# Nanobody designs against a Micromonospora phosphopantetheine attachment site

The target is a phosphopantetheine attachment site from Micromonospora: MNEALGTAPTPQDPPALESRIGAIWRDVLGVRDDSPPDATFLELQGQSISAVRIAGRIEEELGIEVDAAVLFEDPDLPTFIDLVMRRARSGQ

The starting nanobody, numbered sequentially rather than by an antibody scheme: EVQLVESGGGVVQPGGSLRLSCAASGFTFSNRFLYWYRQAAGIERELIAAITNLGLTYYVDSVKGRFTISRDNSENTMYLQMNSLRAEDTGLYYCATDKGPGGRPPPEYWGQGTLVTVSS

All structures and binding effects here are computed rather than measured, and may be mistaken.

## Design 1

Is changing the binder's asparagine 53 and leucine 56 to arginine predicted to weaken or strengthen its grip?

It strengthens the predicted grip, and both changes are carried forward. In CDR2, Asn53 hydrogen-bonds to target Glu60, whereas the arginine makes a salt bridge and a backbone hydrogen bond with it. Binder Arg56 keeps leucine's packing against target Glu59, adding a salt bridge to it and a hydrogen bond to the backbone of target Val66. Positive charge probably suits this acidic patch, though neither change is tested alone.

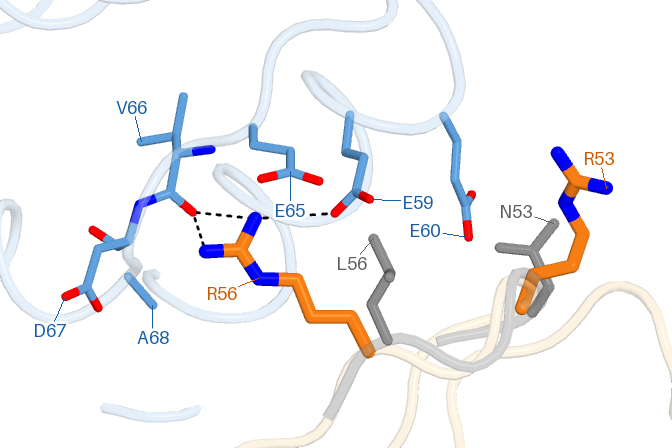
Asparagine 53 and leucine 56 to arginine near target Glu59, Glu60 and Val66, with old side chains gray, new ones orange and target residues blue. Throughout, dashed lines are the polar contacts of just the one model drawn; the text follows the consensus of the predictions, so the two can differ.

## Design 2

Can the arginine 56 to aspartate variant be expected to out-bind the best design so far?

No, it falls far short. Arg56 engages target Glu59 and Val66, while the aspartate variant has no reliable bound arrangement. A negative charge beside Glu59 probably turns attraction into repulsion.

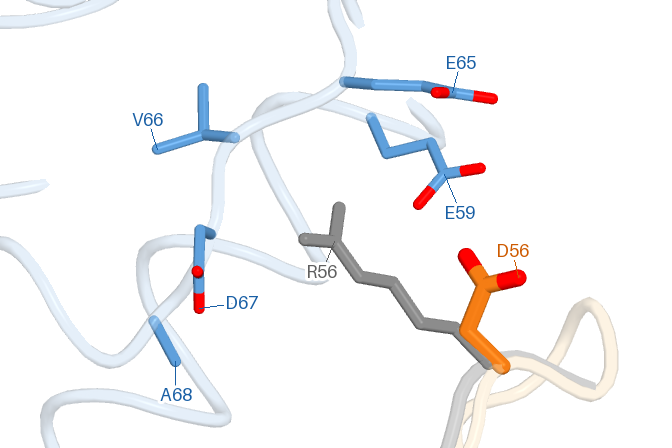
Arginine 56 to aspartate, laid onto the earlier design's pose near target Glu59, Glu65 and Val66.

## Design 3

Briefly, what do phenylalanine 33 to tyrosine, threonine 52 to alanine and proline 101 to tryptophan do to predicted binding?

They impair it. In CDR1, Tyr33 retains phenylalanine's packing and adds a hydrogen bond to target Glu60, while binder position 52 remains peripheral. In CDR3, however, Trp101 loses proline's backbone hydrogen bond to target Arg53. Binder Arg53 and Leu54 also lose theirs to Glu60, and these losses may outweigh the gain.

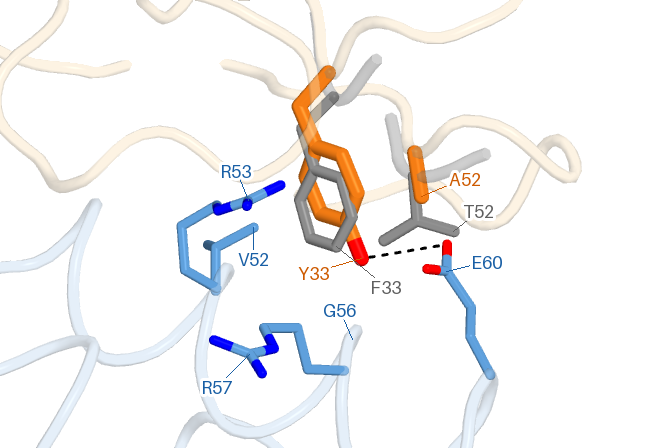
Phenylalanine 33 to tyrosine and threonine 52 to alanine, near target Val52, Arg53, Gly56 and Glu60.

## Design 4

Are tyrosine 35 to valine, aspartate 98 to isoleucine and arginine 104 to lysine predicted to make the binder less effective?

Yes, far less effective. Beforehand, Tyr35 rests against target Ile49, Asp98 forms a salt bridge with target Arg53, and Arg104 lies against target Val28 and Gly30. The variant cannot be placed with confidence. Losing the aromatic ring and the charge pair plausibly hurts, but the effects cannot be separated.

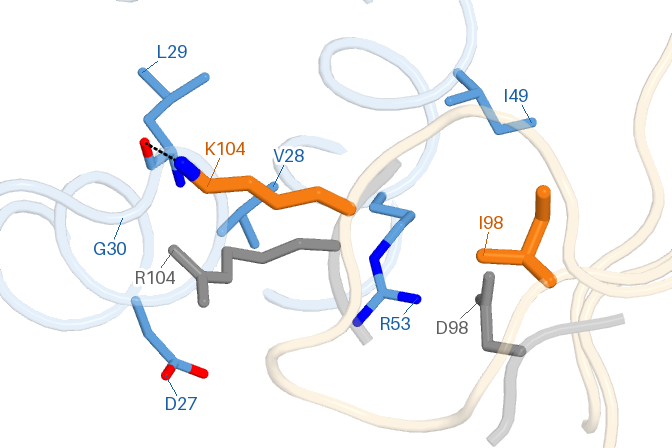
Arginine 104 to lysine and aspartate 98 to isoleucine, near target Val28, Gly30 and Arg53.

## Design 5

Is the predicted effect of proline 105 to lysine with proline 107 to tryptophan beneficial, detrimental or neutral?

Detrimental. Both CDR3 prolines sit against target Ile49, and Pro105 also meets target Ser50. The new contacts are uncertain because no dependable complex emerges. The larger side chains may crowd this surface or reshape the loop.

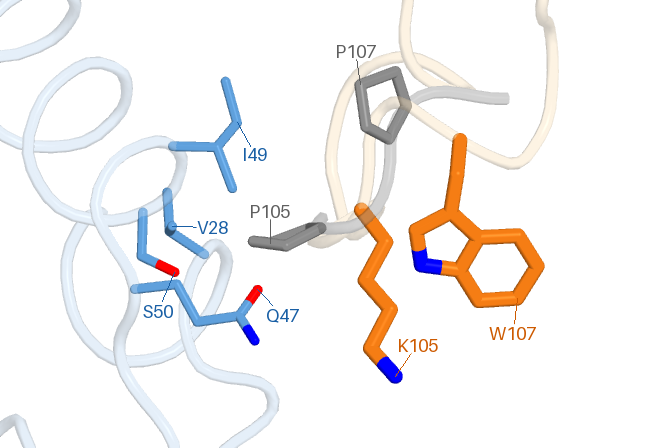
Proline 105 to lysine and proline 107 to tryptophan, near target Ile49 and Ser50.

## Design 6

Does leucine 54 to tyrosine give better predicted affinity than the best design so far has?

No, about equal affinity, so leucine stays. Either CDR2 residue leans on target Glu60 and hydrogen-bonds to it through the backbone, which suggests that the side chain matters little. Nearby, binder Phe33 trades contact with target Val52 for target Arg57.

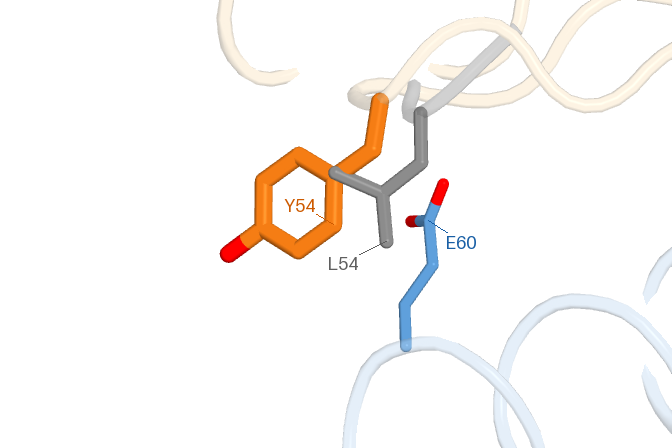
Leucine 54 to tyrosine, beside target Glu60.

## Design 7

Do phenylalanine 33 to glutamine, glycine 103 to glutamine and proline 105 to arginine weaken or strengthen the modelled grip?

They weaken it greatly. Phe33 covers target Val52, Arg53, Gly56 and Glu60 along a helix, Gly103's backbone bonds to target Arg53, and Pro105 meets target Ile49 and Ser50. The variant finds no convincing placement. Lost aromatic packing and a crowded CDR3 are both possible causes.

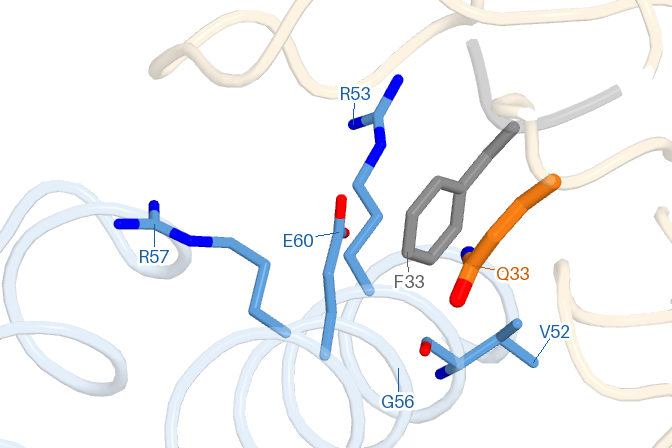
Phenylalanine 33 to glutamine, near target Val52, Arg53, Gly56 and Glu60.

## Design 8

Can the proline 105 to glycine variant out-bind the best design so far in the predictions?

Yes, it can, and the change is kept. Proline's packing against target Ile49 and Ser50 gives way to a backbone hydrogen bond with target Arg53, while binder Gly103 loses its own bond to that arginine. Glycine's flexibility may let CDR3 settle around it more comfortably.

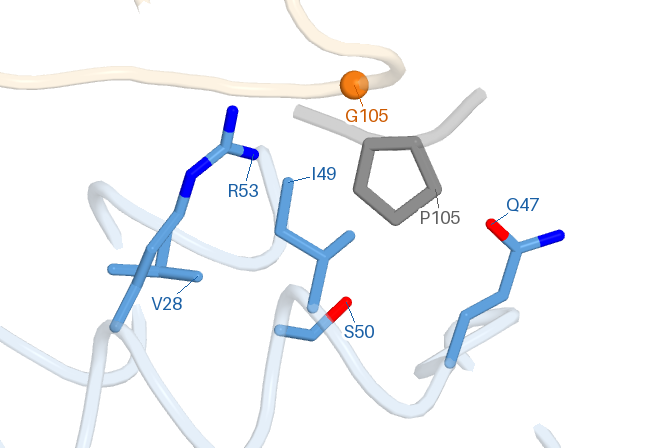
Proline 105 to glycine, near target Ile49, Ser50 and Arg53.

## Design 9

In brief, how do asparagine 31 to valine, arginine 104 to isoleucine and proline 107 to threonine affect computed binding?

They impair it severely. Arg104 makes a salt bridge and a hydrogen bond with target Asp27 and rests on target Gly30, whereas Ile104 only grazes Asp27. Thr107 loses proline's contact with target Ile49. Loosening CDR3 at both places is a likely cause, although position 31, with no lasting contact either way, could act indirectly.

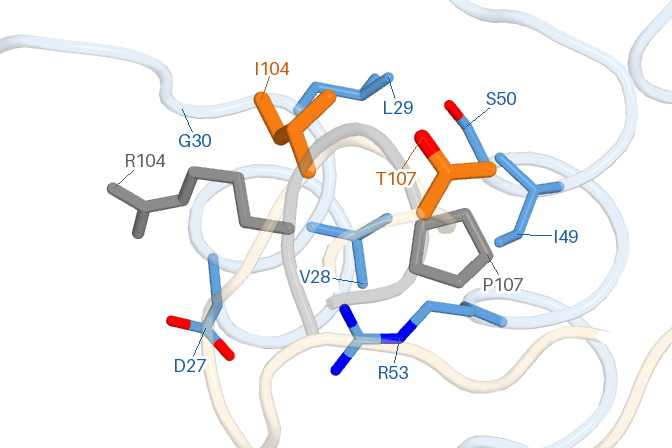
Arginine 104 to isoleucine and proline 107 to threonine, near target Asp27, Gly30 and Ile49.

## Design 10

Are serine 30 to histidine, glycine 102 to tyrosine and proline 107 to valine expected to make the binder less effective?

Yes, less effective. The changed residues' contacts explain little: binder position 30 still makes no steady contact, 102 still brushes target Arg57, and 107 still meets target Ile49. Elsewhere, binder Arg56 gains packing against target Glu59, and Arg104 leaves target Asp27 and Gly30 for a salt bridge with Glu61. That move brings it near the like charge of target Arg57, which may be costly.

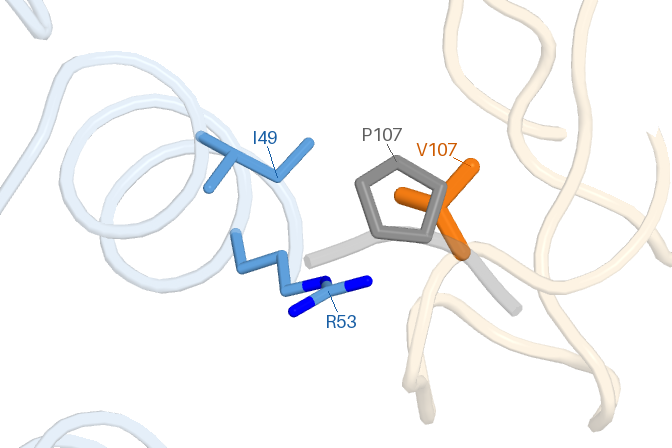
Proline 107 to valine, near target Ile49 and Arg53.

## Design 11

Which word fits the prediction for glycine 103 to tyrosine: beneficial, detrimental or neutral?

Detrimental. Gly103 only skims target Val28 and Arg53, and tyrosine skims just the arginine, to which binder Arg104 gains a backbone hydrogen bond. These contacts do not explain the decline. Perhaps the loop needs a backbone shape that glycine adopts more easily.

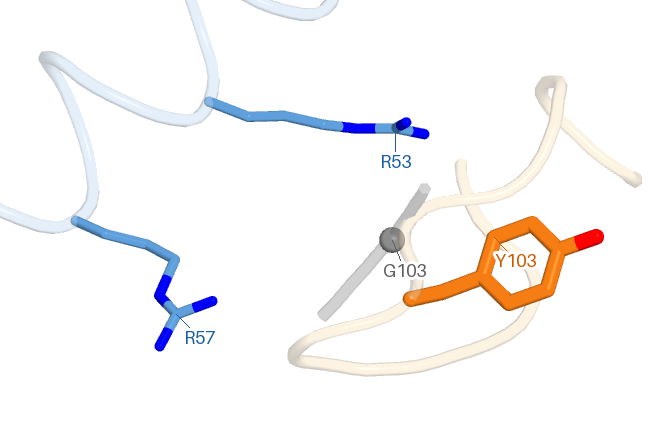
Glycine 103 to tyrosine, near target Arg53 and Arg57.

## Design 12

Do asparagine 31 to valine and tyrosine 35 to histidine give better computed affinity than the best design so far has?

No, much poorer affinity. His35 still touches target Ile49 but lacks tyrosine's hydrogen bond to target Arg53, possibly because it is shorter. Binder Gly103 regains a backbone bond to that arginine and Arg104 reaches target Val28, without making up the difference. Position 31 again has no stable contact, but an indirect effect cannot be excluded.

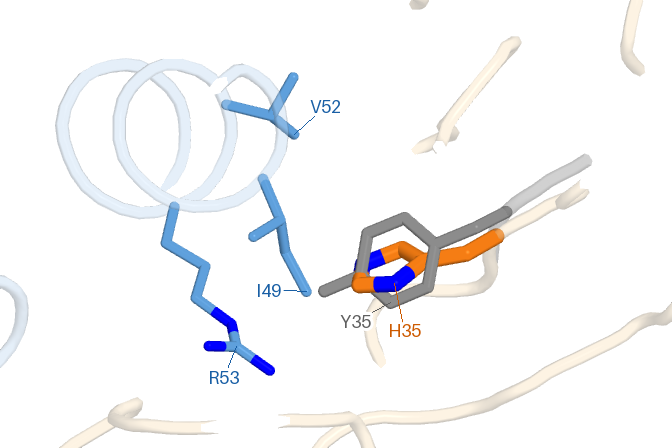
Tyrosine 35 to histidine, near target Ile49, Val52 and Arg53.

## Design 13

Would leucine 54 to glycine, tyrosine 58 to phenylalanine and arginine 104 to tyrosine weaken or strengthen the predicted grip?

They strengthen it, and all three are carried forward. Gly54 replaces packing against target Glu60 with a backbone hydrogen bond. Phe58, lacking the hydroxyl, adds target Ala55 to its nonpolar neighbours Val52 and Ala68. Tyr104 gives up the salt bridge with target Asp27, but bonds to it backbone to backbone and spreads across Val28, Leu29 and Gly30.

Binder Phe33 and Gly102 also gain contact with target Arg57, and binder Arg56 packs against target Glu59. Broader nonpolar contact may explain the gain, though no single change can be credited.

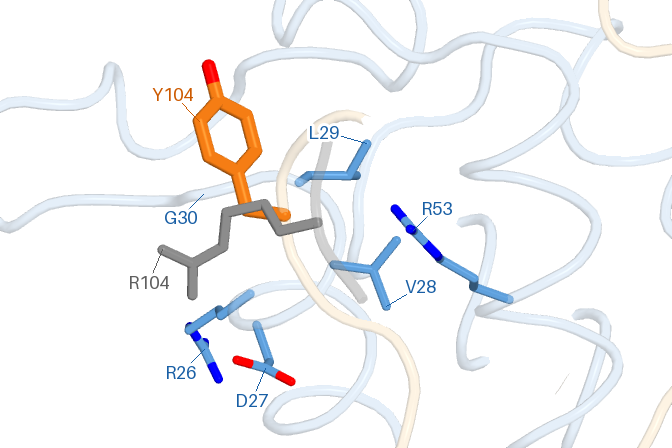
Arginine 104 to tyrosine, near target Asp27, Val28, Leu29 and Gly30.

## Design 14

Can a variant changing phenylalanine 58 and glycine 103 to leucine be expected to out-bind the best design so far?

No, it falls far short. Phe58 covers target Val52, Ala55 and Ala68, and Gly103's backbone bonds to target Arg53, but the variant's position is too uncertain to assign contacts. Leucine may cover the patch less well than a ring, restrict CDR3, or both.

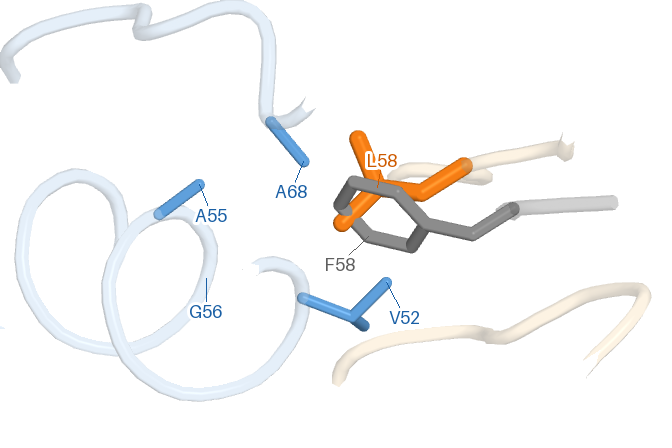
Phenylalanine 58 to leucine, near target Val52, Ala55 and Ala68.

## Design 15

Briefly, what does proline 107 to asparagine do to predicted binding?

It impairs it. Asn107 exchanges packing against target Ile49 for a hydrogen bond to target Arg53. Binder Gly102 and Tyr104 lose their backbone bonds to target Arg57 and Asp27, and binder Ala50 leaves target Val52, although binder Thr52 and Phe58 gain contact with target Gly56. Proline probably both covers Ile49 and holds CDR3 in shape.

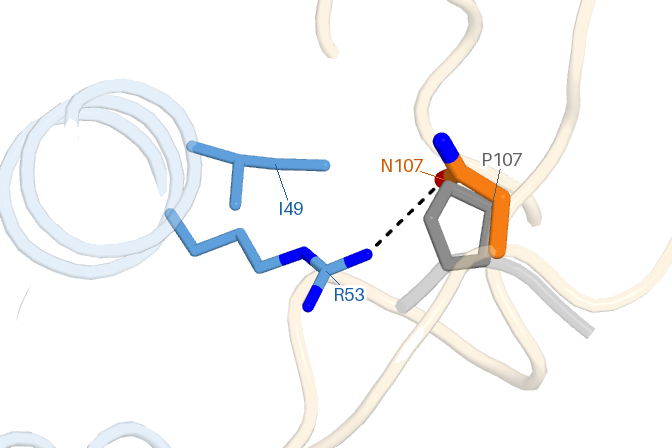
Proline 107 to asparagine, near target Ile49 and Arg53.

## Design 16

Does glycine 105 to tryptophan give better modelled affinity than the best design so far has?

No, far poorer affinity. Gly105 bonds through its backbone to target Arg53, whereas the tryptophan variant yields no trustworthy complex. There is probably little room here, which also fits the declines in the designs carrying Lys105 or Arg105.

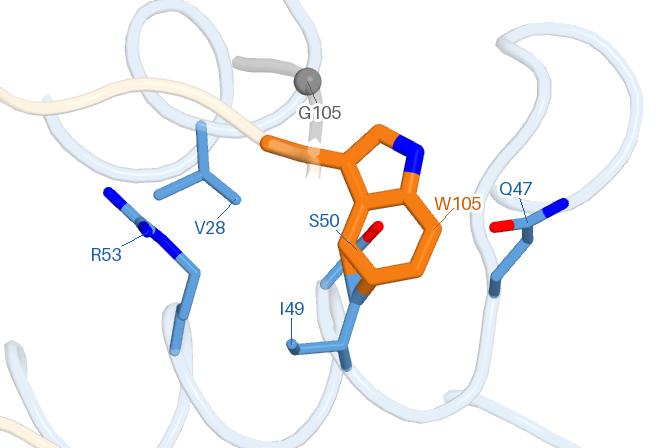
Glycine 105 to tryptophan, near target Ile49, Ser50 and Arg53.

## What this target wants from a binder

The best overall is design 13, which includes the changes from designs 1 and 8. It is predicted to bind far better than the start, with moderate confidence in its modelled interface.

Its sequence: EVQLVESGGGVVQPGGSLRLSCAASGFTFSNRFLYWYRQAAGIERELIAAITRGGRTFYVDSVKGRFTISRDNSENTMYLQMNSLRAEDTGLYYCATDKGPGGYGPPEYWGQGTLVTVSS

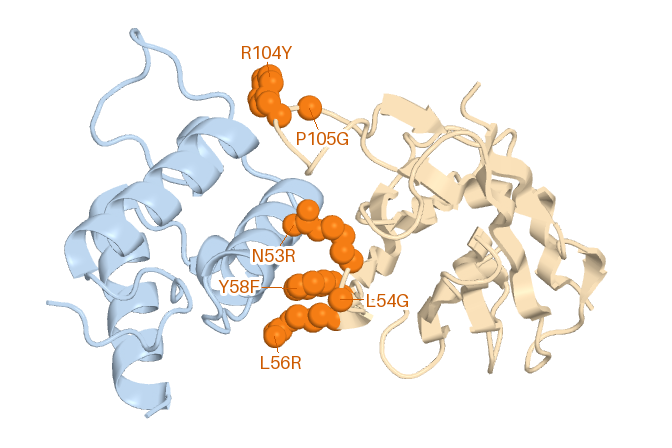
The whole final complex, with the target pale blue, the binder pale orange and side chains that differ from the start as orange spheres.

In CDR2, the predictions favor arginines at 53 and 56, facing target Glu60, Glu59 and Glu65. Position 54 is more tolerant and can contribute through its backbone. The favored design lays aromatic rings on the target: Phe33 around Gly56, Tyr35 on Ile49, Phe58 on Val52, Ala55 and Ala68, and Tyr104 from Val28 to Gly30. Binder Leu47, Ala50 and Pro107 complete the nonpolar cover of target Ile49 and Val52.

Around target Arg53, the predictions favor an acidic Asp98, a hydrogen bond from Tyr35, and glycines at 103 and 105 that offer their backbones. They argue against negative charge at binder position 56, bulk at 103 or 105, and replacing Pro107. Giving up Asp98 or shrinking the aromatic side chains at 33, 35 and 58 also looks unfavorable, though that evidence comes only from combined changes.